Client: How does a nanobody grip a site where exposed hydrophobic side chains lie among acidic ones? The target is a head-tail joining protein from Rhodanobacteraceae.

Target: MTTAAPEFNALDDELFGEFAEQCSIVRGTDAPVITRCLVDDGAQTLGQHGRIIGNKRVLTFIKSEWSPARADQITVRGAMRKVDEILIDDGYTVQAVMHG

Starting nanobody: QVQLQESGGGLVQPGGSLRLSCAASGSSFIILFAGWYRQAPGKQREPVAISLSEGTAHYAEPVKGRFTISRDNAQNKVYLQMNSLKPEDTAVYYCWLLVLGGTSISWGQGTQVTVSS

Here is the predicted structure of the unmutated complex.
Amino acid sequence: MTTAAPEFNALDDELFGEFAEQCSIVRGTDAPVITRCLVDDGAQTLGQHGRIIGNKRVLTFIKSEWSPARADQITVRGAMRKVDEILIDDGYTVQAVMHG
Amino acid sequence: QVQLQESGGGLVQPGGSLRLSCAASGSSFIILFAGWYRQAPGKQREPVAISLSEGTAHYAEPVKGRFTISRDNAQNKVYLQMNSLKPEDTAVYYCWLLVLGGTSISWGQGTQVTVSS
């Protein structure tokens, strides 16, 4: 049981267990992987000069469970999209921006 | 290091509303995720809400439709608007943050919410 003191983890398994969604991942010709991720469909993509030019799906993974890479095919919420770029990788948490 | 201070708790009747605030301070930081936990006496703490960005939030099932998390990245504040409160919402509510490049979740000391006639 976690106390009030700070924990030494980037994300708590409890938080991921509550809010993450199941996804399936295909990398090249490898067997599909079932894992979990946090889904942000409201992330804004900024163009030149800071104007909003679209929204991208951003997925967050616990790195030890999955470390996404460009071109991974990830299905979540019934839609497959490919990883466009890795936005954040701090050694514990990895965020990927998906192709539209 | 980020330090968090919650406020806005109190005693309220069923059906009432409260707005919790969380002020984050410390060296320069960027909030990645923010959220709220709660812990009632004799129970394990449980997640309440998470803000993935200023535009995206998720909620635990017992609070969906009644609670709204928001955040102000410019002022490093996180809020929880709690409406239609029920006795089951009685708990200590803890704010938490994960900052970019951080190795752990930072969290505060909590604020008591009591819903009772």

Consultant: It has to cover greasy surface without stranding charges away from water. All structures and binding effects here are computed, not measured. Numbering is sequential along each chain, rather than by an antibody scheme.

Client: Does the nanobody's I50V variant improve binding?

Consultant: No, a regression is predicted. In CDR2, I50 rests against target F19, whereas the valine variant cannot be placed reliably. The shorter side chain may leave a gap.

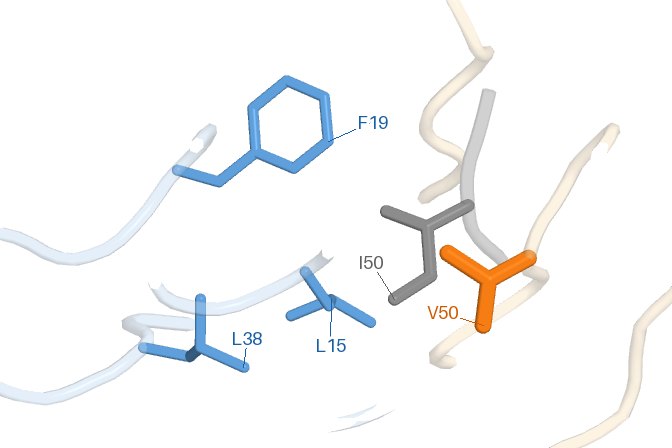
I50V is shown near target L15, F19 and L38, with the old side chain gray, the new one orange and target residues blue. Throughout, dashed lines are the polar contacts of just the one model drawn; the description keeps to bonds found in a majority of the models.

Client: What is your best estimate for W96M: stronger, weaker or preserved binding?

Consultant: Preserved, by this estimate. W96 in CDR3 covers target L15. Methionine only grazes it, and binder I105 loses target L11, yet tryptophan seems dispensable. The parent sequence stays, since only improvements carry forward.

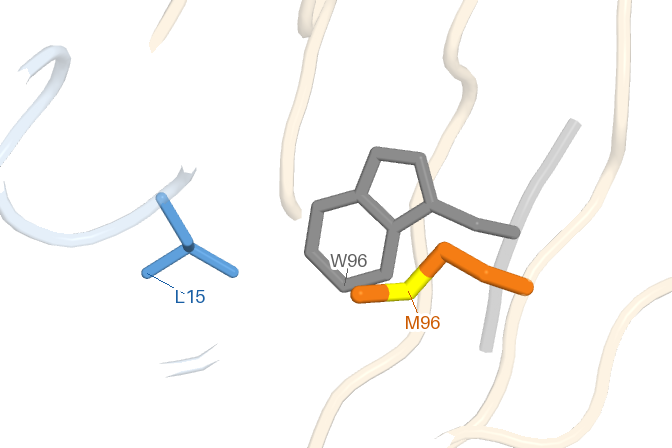
W96M is shown beside target L15.

Client: Should L32G be avoided?

Consultant: Yes, predicted binding drops. L32 in CDR1 only brushes target I88 and Q95, yet glycine leaves no dependable pose. Those faint contacts explain little; glycine may loosen the loop.

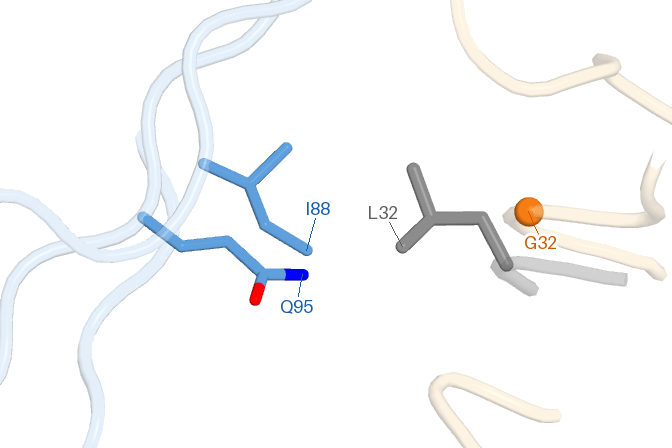
L32G is shown with target I88 and Q95.

Client: Evaluate S53F against the parent sequence.

Consultant: It probably matches it. S53 in CDR2 hydrogen-bonds to target D40. Phenylalanine bonds to D40 through its backbone and reaches target L87 and I88, but the extra contact brings no predicted gain.

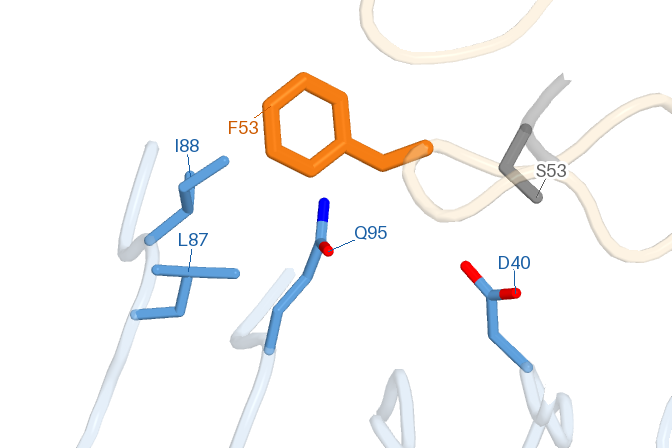
S53F is shown with target D40, L87, I88 and Q95.

Client: Is T56V an improvement?

Consultant: No, a computed regression. T56 in CDR2 hydrogen-bonds to target D40 and the backbone of target G42. Valine replaces the hydroxyl with a methyl, perhaps sacrificing those bonds without compensation, though its pose is too uncertain to tell.

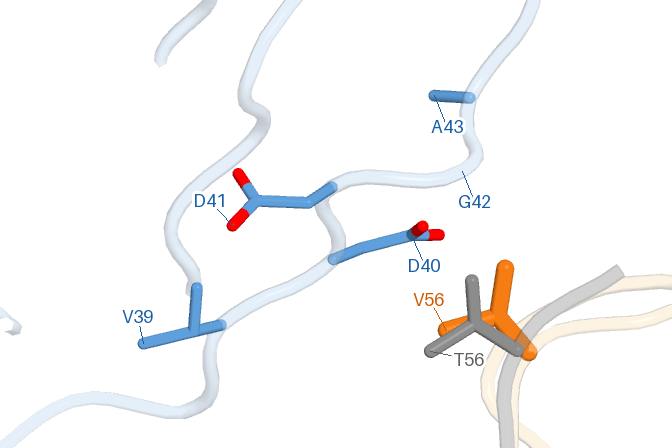
T56V is overlaid on the parent's pose beside target V39 through A43.

Client: Would I50H, S53Y and T103R together strengthen, weaken or preserve binding?

Consultant: Weaken it, by this estimate. In the parent, I50 meets target F19, S53 bonds to target D40, and T103 in CDR3 lies against target F8 and Y92. The variant has no trustworthy pose. Polar histidine may suit F19 poorly, but no mutation can be singled out.

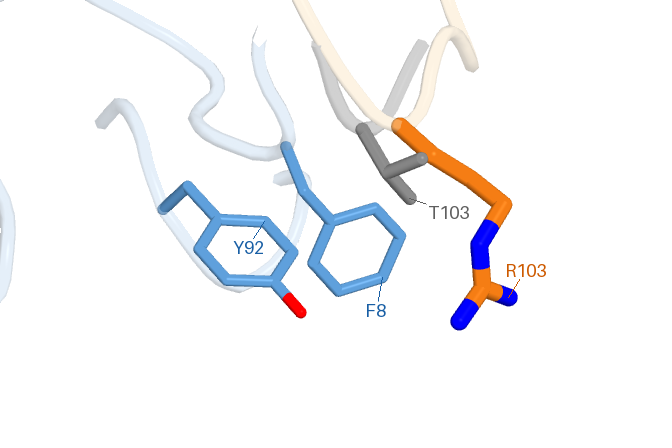
T103R is overlaid on the parent's pose near target F8 and Y92.

Client: Should I avoid L98R?

Consultant: No, it greatly boosts predicted binding. L98 in CDR3 has no consistent partner, while arginine forms salt bridges with target D12 and D90 and leans on target T93. Its reach and positive charge apparently let an idle position engage two carboxylates. This becomes the parent sequence.

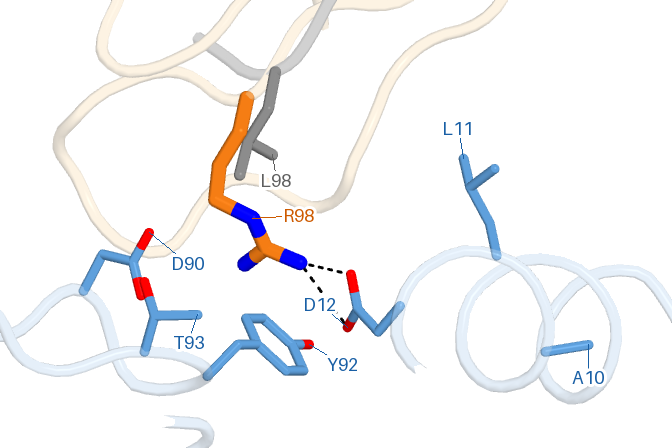
L98R is shown with target D12, D90 and T93.

Client: How does combining L32Y, E54G and H58Y compare with that parent?

Consultant: It probably outperforms it. Y32 keeps leucine's contact with target I88, adds target Q95 and hydrogen-bonds to target T93. In CDR2, E54 has no steady partner, whereas glycine's backbone bonds to target D40 and Q44; removing an acid may also ease repulsion. Y58 retains histidine's contacts with target F19 and the V39 backbone, adding packing against target L38 and a hydrogen bond to target E21. The credit cannot be divided, and all three carry forward.

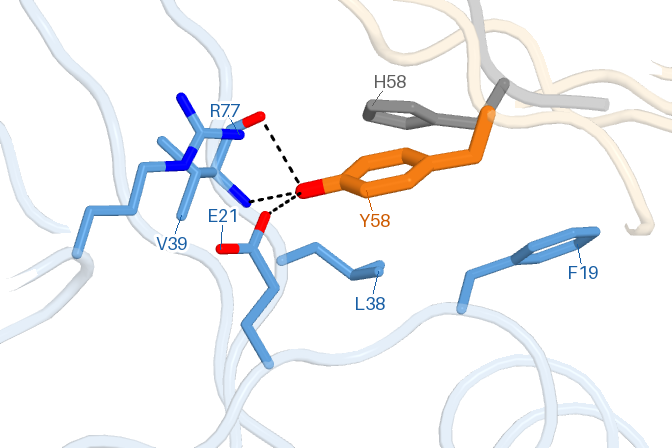
H58Y is shown with target F19, E21, L38 and V39.

Client: Does T103S improve binding?

Consultant: No, predicted binding is neither better nor worse. T103 now only skims target F8, and serine skims target F8, D90 and Y92, so the methyl seems to contribute little.

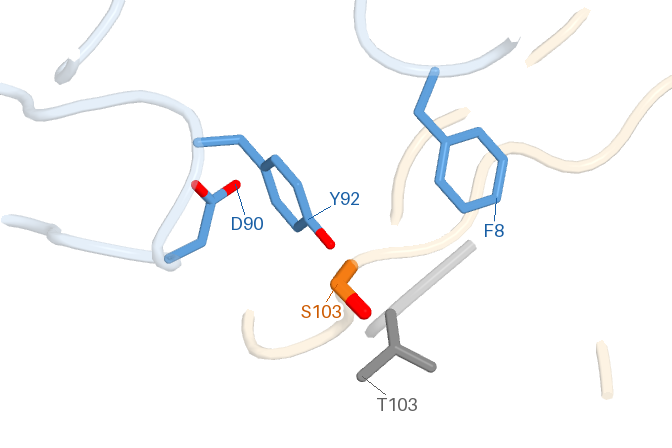
T103S is shown with target F8, D90 and Y92.

Client: What is your estimate for S53V with Y58D?

Consultant: Weaker binding, by this estimate. V53 firms up serine's light contact with target L46. D58 keeps target F19 but loses tyrosine's contacts with target E21, L38 and V39. A short acid near E21 plausibly costs packing and adds repulsion, though valine may share the blame.

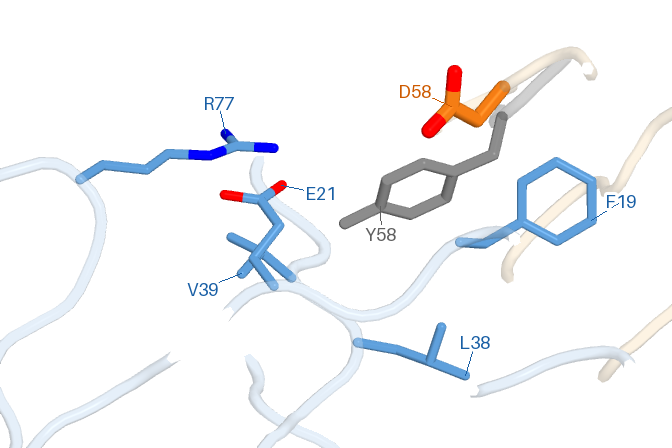
Y58D is shown with target F19, E21, L38 and V39.

Client: Should the combination of L52G, Y58G and I105S be avoided?

Consultant: Yes, modelled binding drops sharply. In CDR2, L52 packs against target L38 and D40, and Y58 engages target F19, E21, L38 and V39. In CDR3, I105 covers target F8 and L11. The small replacements keep only glancing contacts and the nanobody shifts, probably because several supports vanish together.

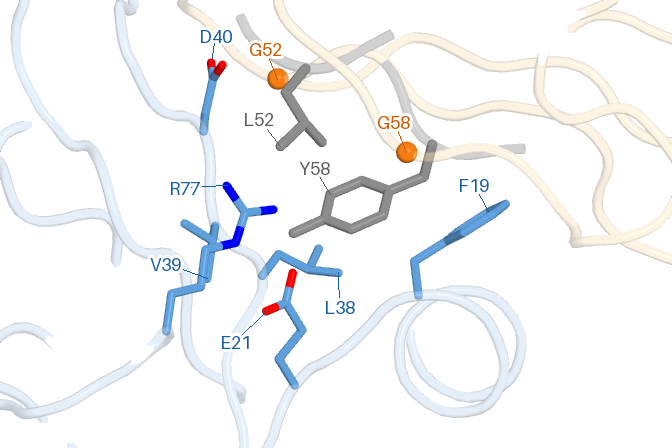
Y58G and L52G are shown with target F19, E21, L38, V39 and D40.

Client: Evaluate T103F against the parent sequence.

Consultant: It probably matches it. Threonine hardly reaches target F8, while phenylalanine settles against target F8 and Y92. Binder G54 loses its bond to target Q44, but that also happens with T103S, so the contacts don't explain why the packing earns nothing.

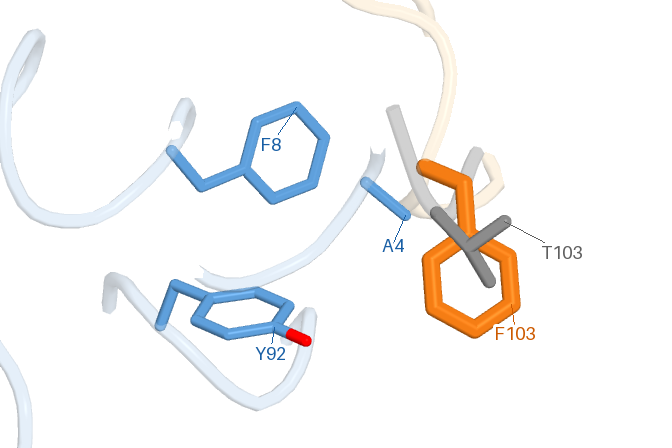
T103F is shown with target A4, F8 and Y92.

Client: Is Y32L with I50W an improvement?

Consultant: No, a large predicted regression. Restoring L32 gives up target T93 and Q95, although it touches target D90. W50 spreads beyond target F19 onto E14 and L15, the pose moves, and the binder's framework Y37 loses target L11, E14 and L15. Tryptophan may crowd this helix, but its effect isn't isolated.

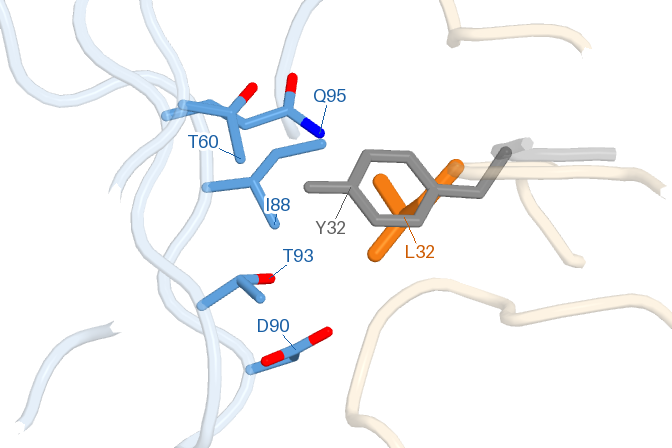
Y32L is shown with target I88, D90, T93 and Q95.

Client: Would T56W strengthen, weaken or preserve binding?

Consultant: Preserve it, by this estimate. Threonine's side-chain hydrogen bonds to target D40, D41 and G42 disappear, while tryptophan keeps the backbone bond to D40 and lies against target D40, D41 and R77. Broad packing may compensate in a way valine cannot, although T56V has a different parent.

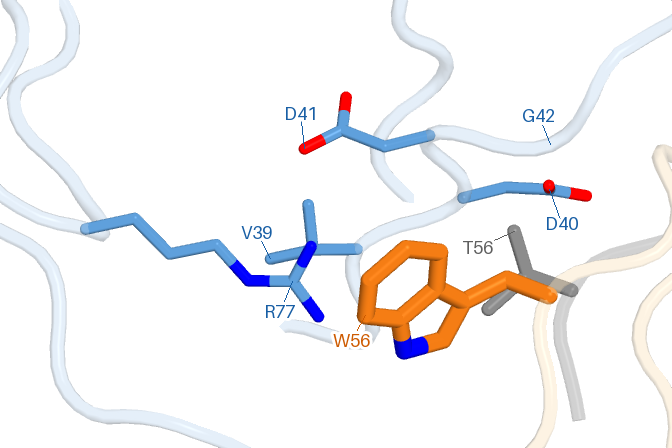
T56W is shown with target D40, D41, G42 and R77.

Client: Should L100N be avoided?

Consultant: Not necessarily; it is predicted to be neutral. L100 in CDR3 rests on target I88, whereas asparagine merely brushes target Q48. That packing seems expendable, or is offset by new contacts such as binder F33 with target Q95.

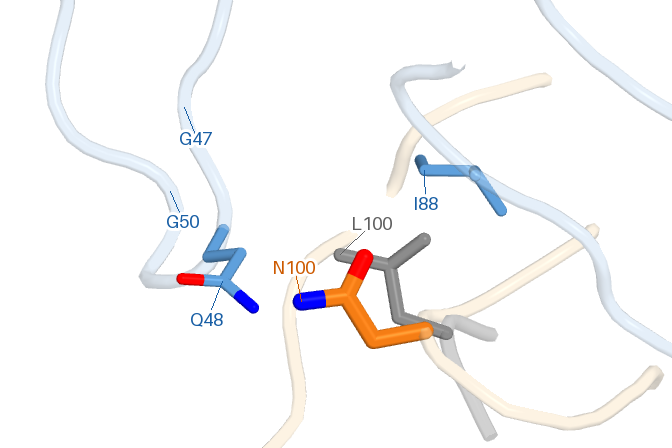
L100N is shown with target G47, Q48, G50 and I88.

Client: How do F33L, Y59P and L100F together compare with the parent?

Consultant: They probably underperform it. In CDR1, leucine loses F33's contact with target T60. F100 still meets target I88, and position 59 in CDR2 grazes target F19 either way. Proline might distort CDR2, since binder G54 and T56 lose backbone bonds to the target, but the cause is unresolved.

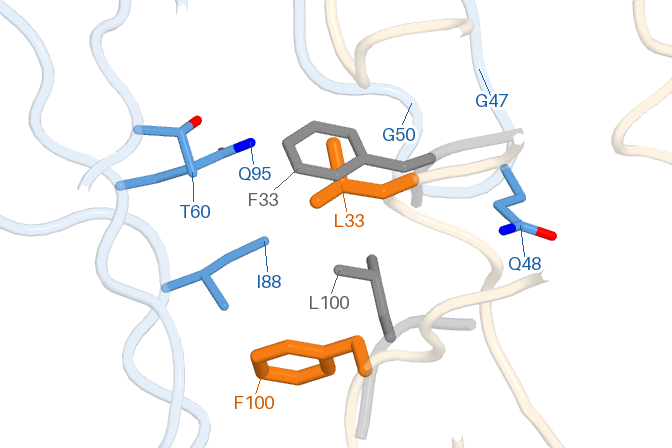
L100F and F33L are shown with target T60, I88 and Q95.

Client: Does W96F with I105L improve binding?

Consultant: Yes, an improvement is predicted. F96 covers target L11 and L15 as tryptophan does. L105 keeps isoleucine's contacts with target F8 and L11, adding packing and a backbone hydrogen bond to target E7. Binder V99 also gains target F8. The reshaped pair may seat CDR3 better against the helix, and both join the parent sequence.

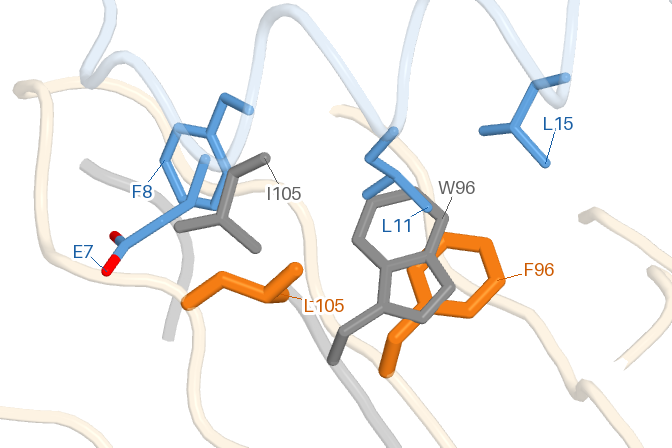
I105L and W96F are shown with target E7, F8, L11 and L15.

Client: What is your estimate for S28D, T103S and S104R together?

Consultant: Binding is preserved, by this estimate. Position 28 in CDR1 has no stable target contact before or after, and CDR3 positions 103 and 104 remain at the fringe of target F8. Neither new charge finds a salt bridge, and the parent sequence stays.

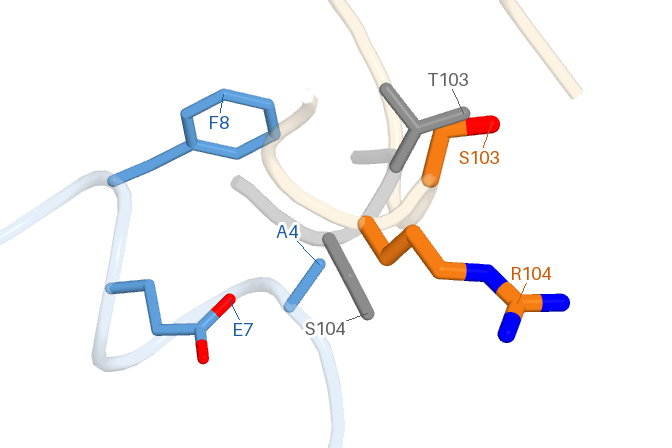
S104R and T103S are shown with target A4, E7 and F8.

Client: Which design is best overall?

Consultant: The one carrying L32Y, E54G, H58Y, W96F, L98R and I105L. It is predicted to bind far better than the start, with a confidently modelled interface.

Final nanobody: QVQLQESGGGLVQPGGSLRLSCAASGSSFIIYFAGWYRQAPGKQREPVAISLSGGTAYYAEPVKGRFTISRDNAQNKVYLQMNSLKPEDTAVYYCFLRVLGGTSLSWGQGTQVTVSS

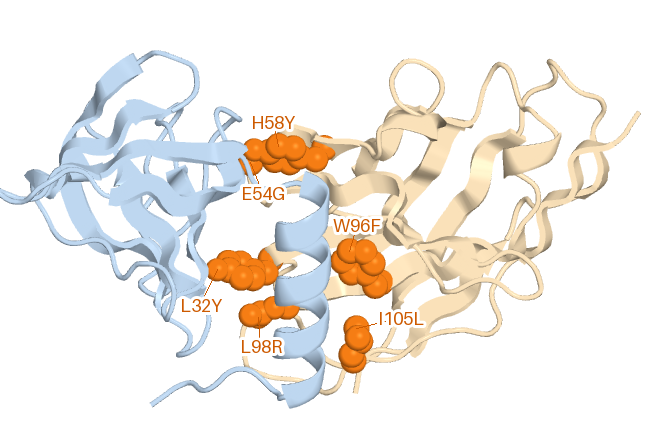
The final complex is shown with the target pale blue, the binder pale orange and side chains that differ from the start as orange spheres.

Client: What does this target want from a binder?

Consultant: The predictions most clearly favor arginine at binder position 98, bridging target D12 and D90. As a group, they favor tyrosines at 32 and 58, which both pack and hydrogen-bond, with glycine at 54. They also favor the hydrophobic pair F96 and L105 against target F8, L11 and L15. The binder's framework Y37 and R45 engage target E14, while binder I50 and L52 cover target F19 and L38. Position 56 accepts threonine's hydrogen bonds or tryptophan's broad surface, and 53, 100 and 103 tolerate some variation.

The predictions argue against valine at 50 or 56 and glycine at 32. With less certainty about each mutation, they also disfavor combinations that put histidine or tryptophan at 50, aspartate at 58 or proline at 59, or that strip down 52, 58 and 105.